# Substitutions at the interface of an antibody Fv with IscX

## The starting design

The starting design is an antibody Fv that sits against a largely helical surface of its target, the Fe-S assembly protein IscX from Actinomycetes. Every structure and effect reported here comes from computational prediction, not from measurement.

Target sequence: MRWTDIQQIAARLAAKHPDRAPLSVEFPEVRDLVIGLEGFSDDPARYNVRILESIQLAWSDRRNGSDASNGSGGKD

Starting design: VH: QVQLVQSGAEVKKPGASVKVSCKAFGYTFTSYLMHWVRQAPGQGLEWVGWIYPREGITRYAQKFQGRVTMTRDTSISTAYMELSRLRSDDTAVYYCARALNLDLWAFDSWGQGTMVTVSS VL: DIQMTQSPSSVSASVGDRVTIACQASQYIDNYLNWYQQRPGKAPQLLIYKASTLHSGVPSRFSGSGSGTDFTLTINSLQPEDFATYYCQQDSDLALTFGGGTKLEIK

Modelled complex:
């Protein structure tokens, strides 16, 4: 699993950290959580801040999608 | 067939605000980032910011921070960009543009553009 | 912000010519570079993403190359519909930025 496997990374973070609010996790911690995933096998330094934001967004999306019974309340 | 349809041209005086709408068709509106990009007459392209419609979260270019507000109404698949305290150098065509996906922020669909003219 | 510098700012060419447009980033952006075509009075259209991947429906006479800081868009055998302005754009940073554009004109 490499940095560019954003959807796979997001799925693993959602499963491992179901109680975290992904959009509030700072980018350095997002990086460290990804590096700490079992099966992560990329260069730890080969990220950029845009990739970390993409992971954060995809992680949030999977957490909200898995909470379908509570997800109906988002009115603007 | 993805389509983005924007509101009509606007003429504003300096100091006013403008709100441009962008209605999305042919895809799941909540699953893609919506970006806003502007182009002054005879000039290049300038990124303004994005909204993620599912969460309503936004990121703005530093230059627009404090003057731009991006919102959406997911019930009608519509994104909005409001720019306040308008100046003559805000005169531009404003585009909404959809990113390819959360992973790649290339703009694969664009609205037709909304001309905003700021003149006294 | 990452500055994107395009060259040349304009180029004159004939139908059938090969044209090369350069784009340089002020810092390393790997392959997070996209190319757009804008015809007069129209919205931009995506040509290439991730430096070299053709977007669906784009003719094979368009190609992109480069990585890191130096990128090239090549148009082989120009067609009349290719006379337009071309922009590069990076999506490596939180703030997305475009090059200044290259206007391709008929000779």
């Amino acid at each position: 699993m490499r940095w560019t496997d954003i959807q796979q990374i997001a799925a693993r973070l959602a499963a491992k950290h179901p109680d975290r609010a992904p959009l509030s996790v700072e980018f350095p911690e997002v990086r460290d959580l990804v590096i700490g995933l079992e099966g992560f096998s990329d260069d730890p330094a080969r990220y950029n801040v845009r990739i970390l934001e993409s992971i954060q967004l995809a992680w949030s999306d999977r957490r909200n999608g898995s909470d379908a019974s509570n997800g109906s309340g988002g009115k603007d | 067939q993805v389509q983005l349809v924007q509101s009509g041209a606007e003429v504003k005086k300096p100091g006013a605000s403008v709100k441009v709408s962008c209605k999305a068709f042919g895809y799941t509106f909540t699953s893609y980032l919506m970006h806003w990009v502007r182009q002054a007459p005879g000039q290049g392209l300038e990124w303004v910011g994005w909204i993620y419609p599912r969460e309503g979260i936004t990121r703005y270019a530093q230059k627009f921070q404090g003057r731009v507000t991006m919102t959406r109404d997911t019930s009608i698949s519509t994104a909005y960009m409001e720019l306040s305290r308008l100046r003559s150098d805000d005169t531009a065509v404003y585009y909404c543009a959809r990113a390819l996906n959360l992973d790649l922020w290339a703009f694969d669909s664009w609205g037709q553009g909304t001309m905003v003219t700021v003149s006294s | 912000d990452i500055q994107m510098t395009q060259s040349p700012s304009s180029v004159s060419a004939s139908v059938g010519d090969r044209v090369t447009i350069a784009c340089q980033a002020s810092q390393y952006i790997d392959n997070y570079l996209n190319w757009y075509q804008q015809r007069p009075g129209k919205a931009p259209q995506l040509l290439i993403y991730k430096a070299s991947t053709l977007h669906s429906g784009v003719p094979s006479r368009f190609s992109g190359s480069g990585s890191g800081t130096d990128f090239t868009l090549t148009i082989n055998s120009l067609q009349p519909e290719d006379f337009a302005t071309y922009y590069c754009q990076q999506d490596s940073d939180l703030a997305l930025t475009f090059g200044g554009g290259t206007k391709l004109e008929i000779k």

Numbering is sequential along each chain and follows no antibody scheme. HC and LC mark the binder's heavy and light chains.

HC Trp50, Arg59 and Trp105 gather around target Glu53, as does LC Leu94, which also meets target Phe27 and Val49. Target Arg50 is held by HC Asp103 and Trp105 and by LC Tyr32 and Asp91. Further along the helix, HC Leu102 rests on target Leu57 and Ala58, while HC Tyr52 and Arg54 engage target Asp61.

## CDR-H2 and the rim of the interface

Following HC I57V and HC N101H, the predicted complex is more stable than that of the starting design. HC Val57 in CDR-H2 lies against target Leu23 as the isoleucine does, and HC position 101 in CDR-H3 has no persistent target contact with either side chain. Elsewhere, LC Asp91 gains a salt bridge to target Arg50, which may contribute, but neither substitution can be credited alone. Both pass into the running best.

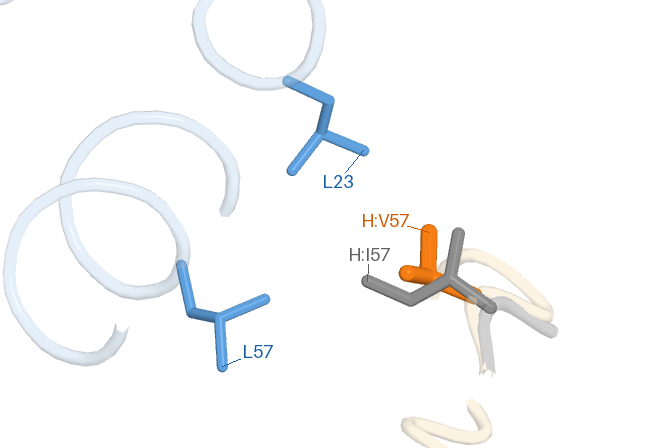
HC I57V is shown near target Leu23 and Leu57, with the old side chain in gray, the new one in orange and target residues in blue. Here and below, any dashes link polar atoms that lie close in one sampled model; the description keeps to bonds found in a majority of the models.

In silico, the affinity of the mutant carrying HC T30Y and LC D30W declines relative to the running best. In CDR-H1, Tyr30 adds a hydrogen bond to target Asn70 where threonine has no lasting contact. In CDR-L1, Trp30 leans on target Arg46 but gives up the salt bridge that aspartate makes there. The lost charge pair may outweigh the new contacts, although the two effects are not separated.

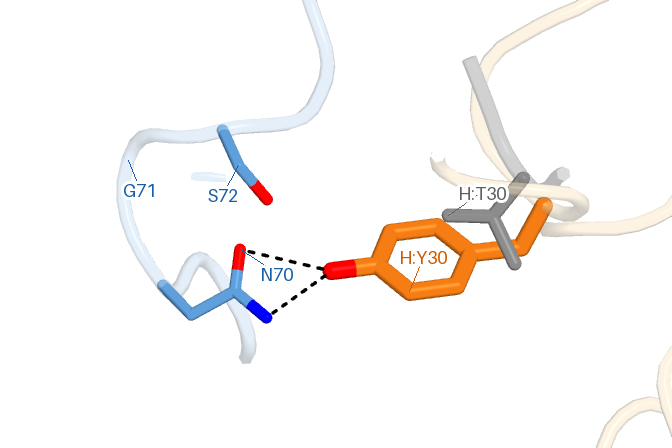
HC T30Y is shown with target Asn70, Gly71 and Ser72.

HC E55R appears to improve predicted binding greatly. Glu55 in CDR-H2 contacts target Leu23 and hydrogen-bonds to target Ser60 and Asn64, whereas the arginine only grazes target Ser60, Asp61, Gly65 and Asp67. New contacts therefore do not explain the gain. A plausible cause is the removal of a negative charge near the acidic Asp61 and Asp67 of the target. This mutant becomes the running best.

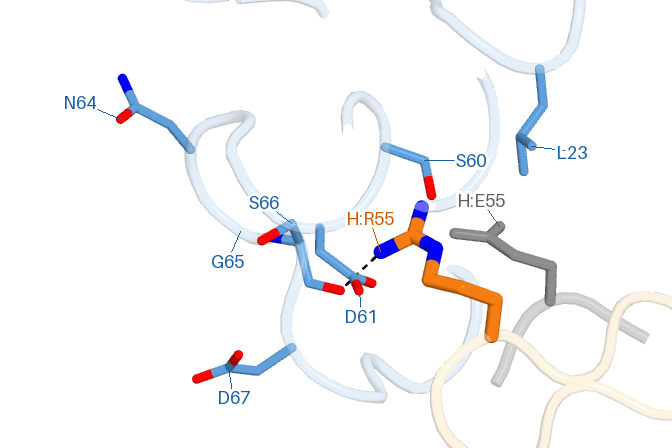
HC E55R is shown with target Leu23, Ser60, Asp61, Asn64 and Asp67.

If the binder acquires HC R59S, the complex is expected to be less stable. Arg59 in CDR-H2 lies along target Glu53 and forms a salt bridge with it. Serine, short and uncharged, scarcely reaches the glutamate, which probably accounts for the decline. The arginine is retained.

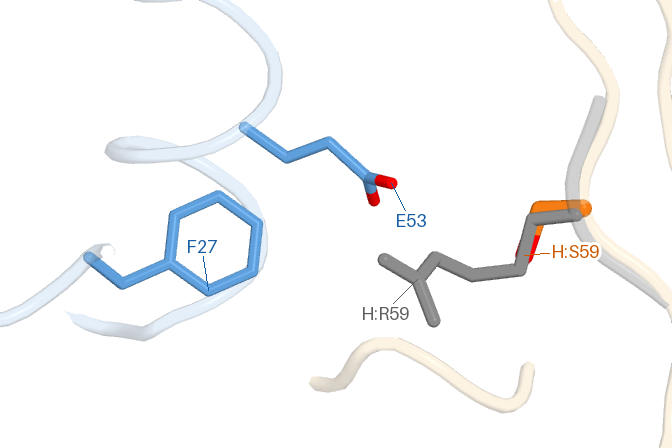
HC R59S is shown with target Phe27 and Glu53.

## CDR-L3 and CDR-H3

Following LC L94K, modelled binding is sharply reduced. Leu94 in CDR-L3 fits against target Phe27, Val49 and Glu53, and lysine keeps only the Val49 contact. A charged side chain seems poorly suited to this largely nonpolar patch, and a new hydrogen bond between LC Ser92 and target Asn48 does not compensate.

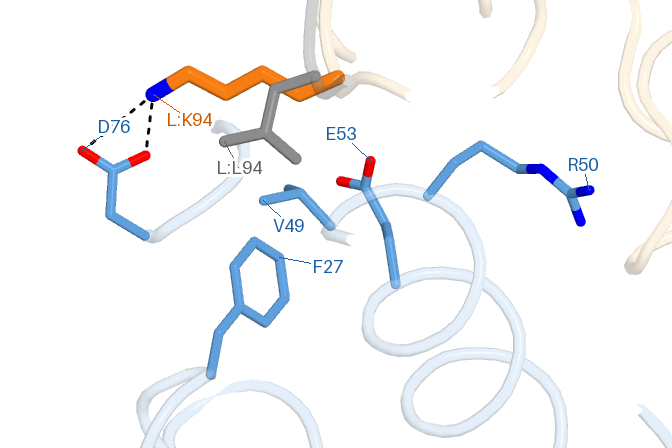
LC L94K is shown with target Phe27, Val49 and Glu53.

For HC L102W, the prediction is that binding deteriorates. In the running best, Leu102 in CDR-H3 contacts target Ile6, Leu57 and Ala58, with a backbone hydrogen bond to target Ser54. Tryptophan keeps most of this and adds a backbone hydrogen bond to target Arg50, but loses Ala58. Packing between LC Tyr32 and target Arg50 also disappears, suggesting that the bulky ring disturbs the surrounding fit.

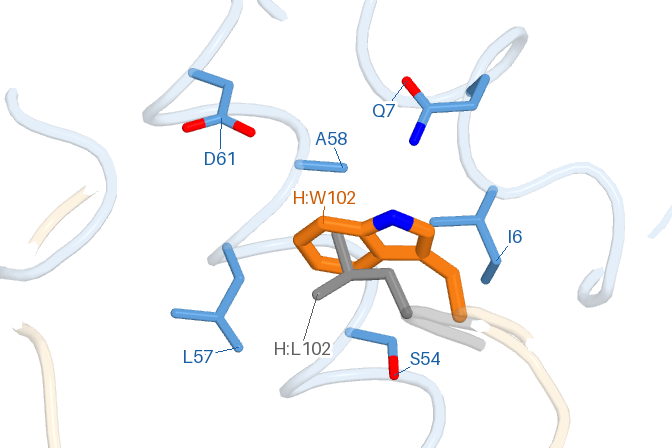
HC L102W is shown with target Ile6, Ser54, Leu57 and Ala58.

With HC L104T, the computed complex is more stable. This CDR-H3 position only brushes target Arg50, whether as leucine or threonine, so the contacts offer no explanation. A smaller, more polar side chain may simply suit the loop better. The substitution joins HC I57V, N101H and E55R in the running best.

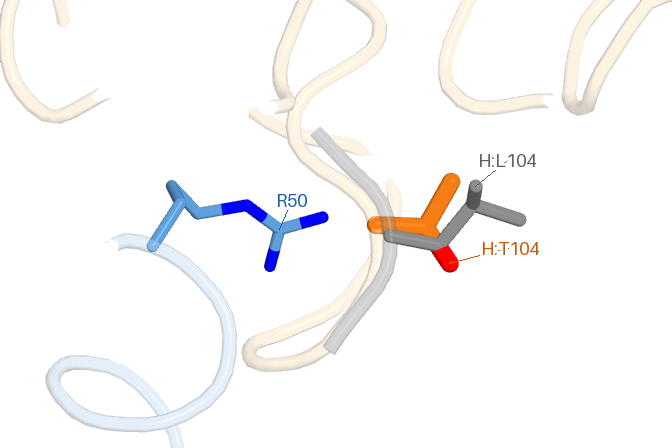
HC L104T is shown with target Arg50.

## HC residues near target Leu57 and Asp61

In silico, the affinity of the HC R54N mutant is on par with the running best. Arg54 in CDR-H2 rests against target Asp61 in a salt bridge, which asparagine replaces with a hydrogen bond. Among other adjustments, HC Tyr52 gains contact with target Leu57, and HC Arg72 pairs with target Asp76. These contacts may offset the lost bridge. The running best keeps HC Arg54.

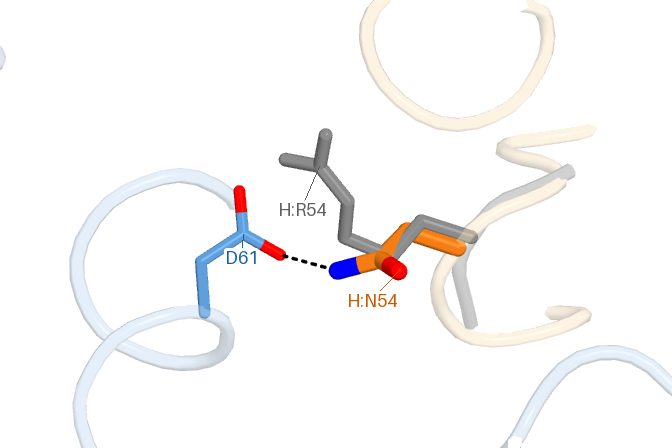
HC R54N is shown with target Asp61.

HC L33D appears to impair predicted binding severely. Leu33 in CDR-H1 makes only glancing contact with target Leu57, and the mutant cannot be placed reliably on the target, so its contacts are unknown. The leucine may support the neighbouring loops, or a carboxylate may be costly beside a nonpolar target residue.

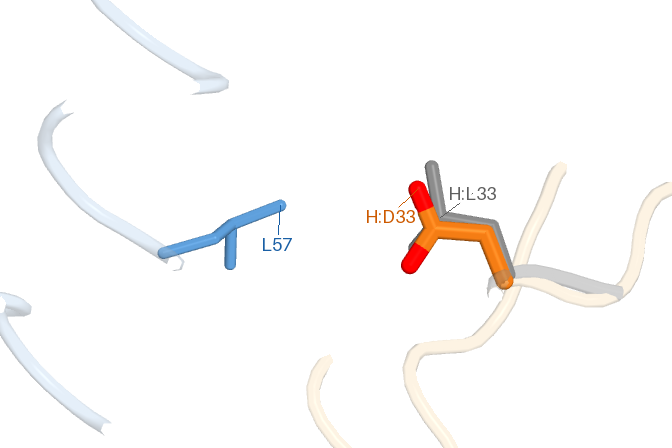
HC L33D is shown with target Leu57, the mutant being laid onto the earlier design's pose.

If the binder acquires HC R55T, the complex is expected to be about as stable as before. In the current running best, HC Arg55 hydrogen-bonds to the backbone of target Ser60 and forms a salt bridge with target Asp61, but sits near the like charge of target Arg63. Threonine merely skims target Asn64. That it does as well suggests that the earlier gain here owes more to removing glutamate than to adding arginine. The running best is unchanged.

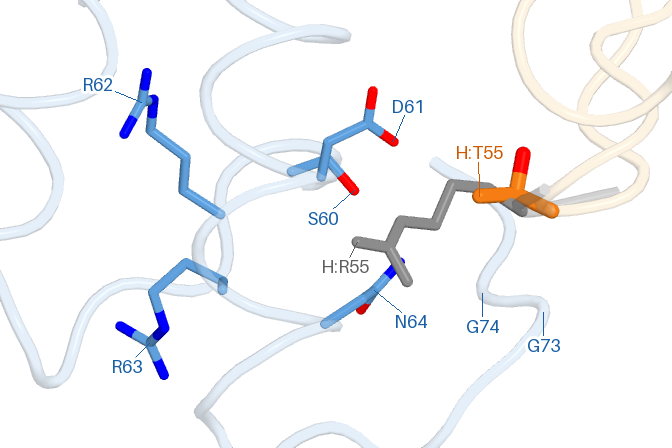
HC R55T is shown with target Ser60, Asp61, Arg63 and Asn64.

## Packing around target Arg50 and Ser54

Following HC L102V and LC Y32V, modelled binding is greatly reduced. In the running best, HC Leu102 spans target Ile6, Leu57 and Ala58, and the ring of LC Tyr32 in CDR-L1 lies against target Arg50. No dependable bound arrangement emerges for the mutant. Valine may be too short at either site, but the loss cannot be assigned to one substitution.

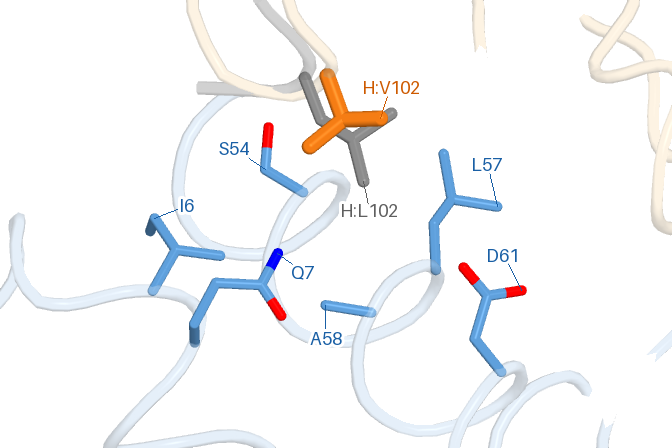
HC L102V is shown with target Ile6, Ser54, Leu57 and Ala58.

For HC W105E, the computed result is that binding deteriorates markedly. Trp105 in CDR-H3 covers both Arg50 and Glu53 of the target. Glutamate stays against Arg50 and adds a salt bridge to it, but loses Glu53. The binder also shifts, parting HC Val57 from target Leu23 and HC Leu102 from target Leu57. A charge pair apparently cannot replace the broad aromatic surface, and repulsion from target Glu53 may add to the cost.

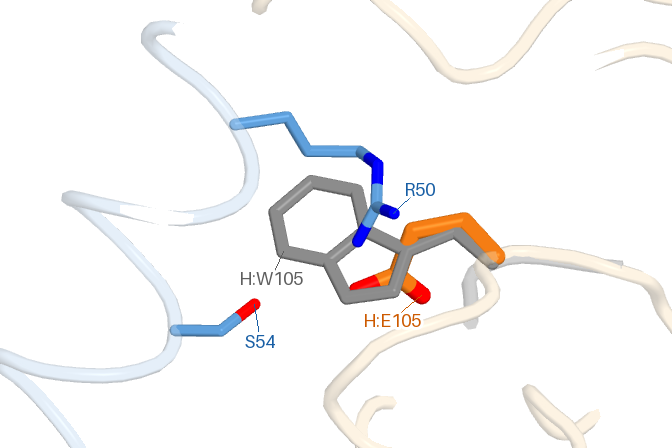
HC W105E is shown with target Arg50 and Ser54, the old binder being laid onto the new pose.

## CDR-H2 and CDR-H3 along the target helix

Following HC R55H and HC V57L, the predicted complex is about as stable as that of the running best. HC His55 hydrogen-bonds to target Ser60 and Asp61, the same partners as the arginine, without the salt bridge. HC Leu57 touches target Leu23 more lightly than valine does, while HC Tyr52 gains contact with target Leu57. The substitutions may each be neutral or may cancel, and neither is carried forward.

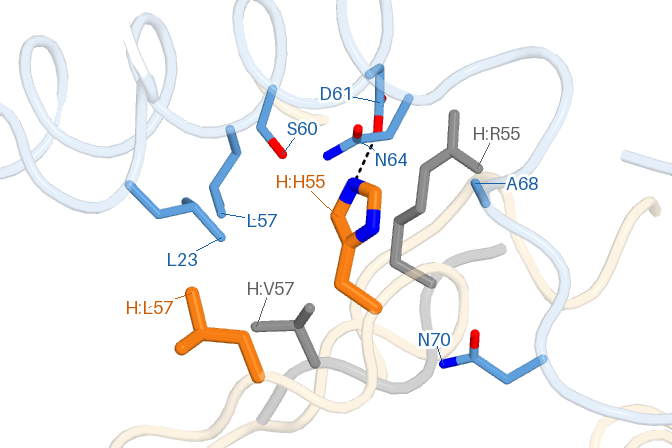
HC R55H and HC V57L are shown with target Leu23, Leu57, Ser60 and Asp61.

In silico, the affinity of the mutant carrying HC R59N and HC W105Q falls far below that of the running best. HC Asn59 loses the salt bridge to target Glu53 and hardly reaches it, while HC Gln105 keeps contact with target Arg50 but not Glu53. Both thus loosen the hold on the same glutamate. This agrees with the single mutants at these positions, although the share of each is unknown.

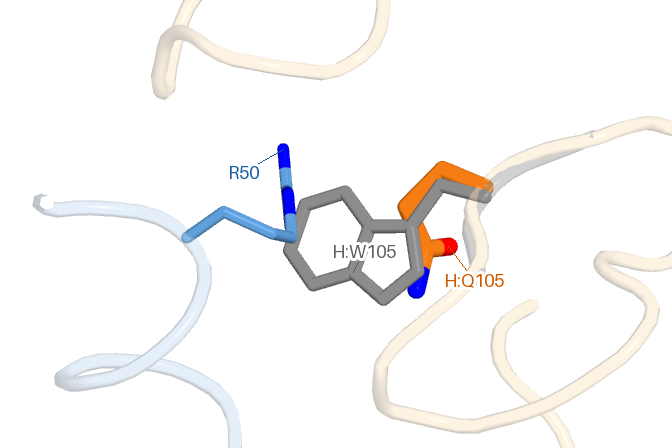
HC W105Q is shown with target Arg50, the old binder being laid onto the new pose.

HC R55K appears to have essentially no effect on predicted binding. Lysine preserves the hydrogen bond to the backbone of target Ser60 and lies against that residue, but lacks the salt bridge to target Asp61. That bridge again seems dispensable. HC Arg55 stays in the running best.

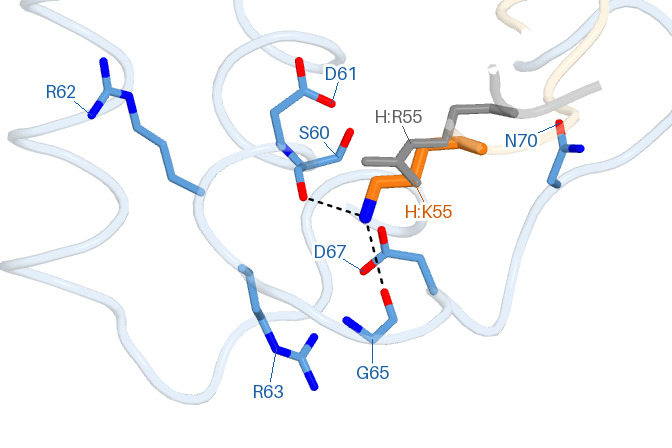
HC R55K is shown with target Ser60, Asp61 and Arg63.

If the binder acquires HC R55N and HC L102P, the complex is expected to be far less stable. The mutant's placement is too uncertain for contacts to be read. Proline constrains the backbone and lacks an amide hydrogen, so it could disrupt both the nonpolar packing of HC Leu102 and its backbone hydrogen bond to target Ser54. Since HC position 55 tolerates several side chains, proline is the likelier cause, though it is not tested alone.

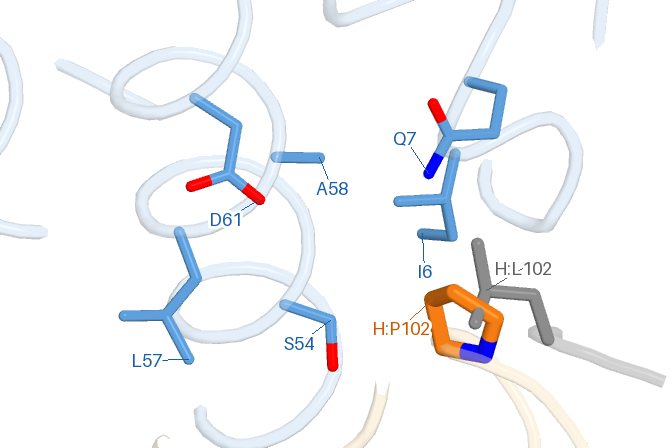
HC L102P is shown with target Ile6, Ser54, Leu57 and Ala58.

Following HC Y52W, modelled binding is strongly reduced. Tyr52 in CDR-H2 sits against target Asp61 and hydrogen-bonds to it. Tryptophan contacts target Leu57 and Asp61 without that bond, and HC Val57 loses touch with target Leu23. The larger ring probably cannot reproduce the geometry of the tyrosine hydroxyl and may crowd the loop. The tyrosine is retained.

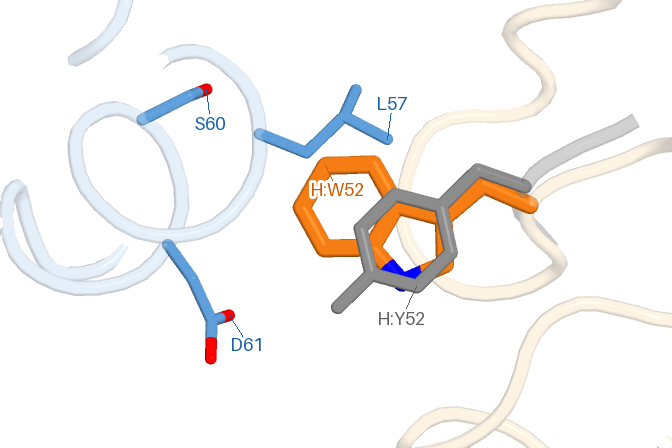
HC Y52W is shown with target Leu57, Ser60 and Asp61.

## The interface as a whole

The best design overall carries HC E55R, I57V, N101H and L104T. It is predicted to bind far better than the starting design, and its interface is modelled with confidence.

Final design: VH: QVQLVQSGAEVKKPGASVKVSCKAFGYTFTSYLMHWVRQAPGQGLEWVGWIYPRRGVTRYAQKFQGRVTMTRDTSISTAYMELSRLRSDDTAVYYCARALHLDTWAFDSWGQGTMVTVSS VL: DIQMTQSPSSVSASVGDRVTIACQASQYIDNYLNWYQQRPGKAPQLLIYKASTLHSGVPSRFSGSGSGTDFTLTINSLQPEDFATYYCQQDSDLALTFGGGTKLEIK

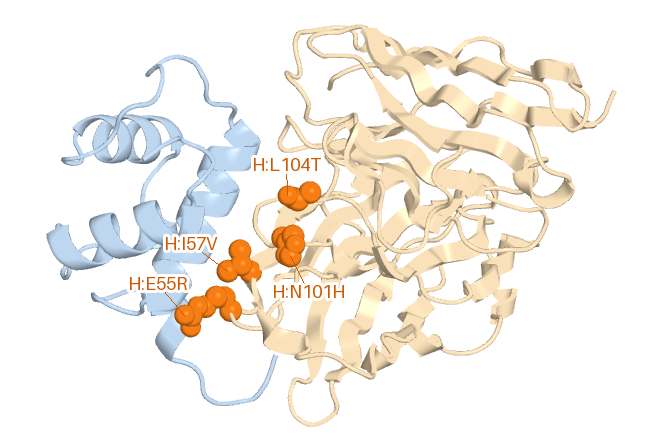
The whole final complex is shown with the target in pale blue, the binder in pale orange and the side chains that differ from the start as orange spheres.

The predictions favor a binder that fits closely along the target helix from Arg50 to Asp61. They favor tryptophan at HC 105 across target Arg50 and Glu53, arginine at HC 59 to pair with Glu53, and tyrosine at HC 52 to hydrogen-bond to target Asp61. Leucine is preferred at LC 94, against target Phe27 and Val49, and at HC 102, against target Ile6, Leu57 and Ala58. HC Leu33 also seems worth keeping despite its light contact, as do LC Asp30 and Tyr32, although those two are changed only in double mutants.

There is more freedom at HC 54, which accepts arginine or asparagine, and at HC 55, where arginine, lysine and threonine perform alike. Threonine is favored over leucine at HC 104, and HC Val57 and His101 are supported as a pair. The predictions argue against acidic residues at HC 33, 55 and 105, lysine in the nonpolar patch at LC 94, a short side chain at HC 59, and tryptophan at HC 52 or 102.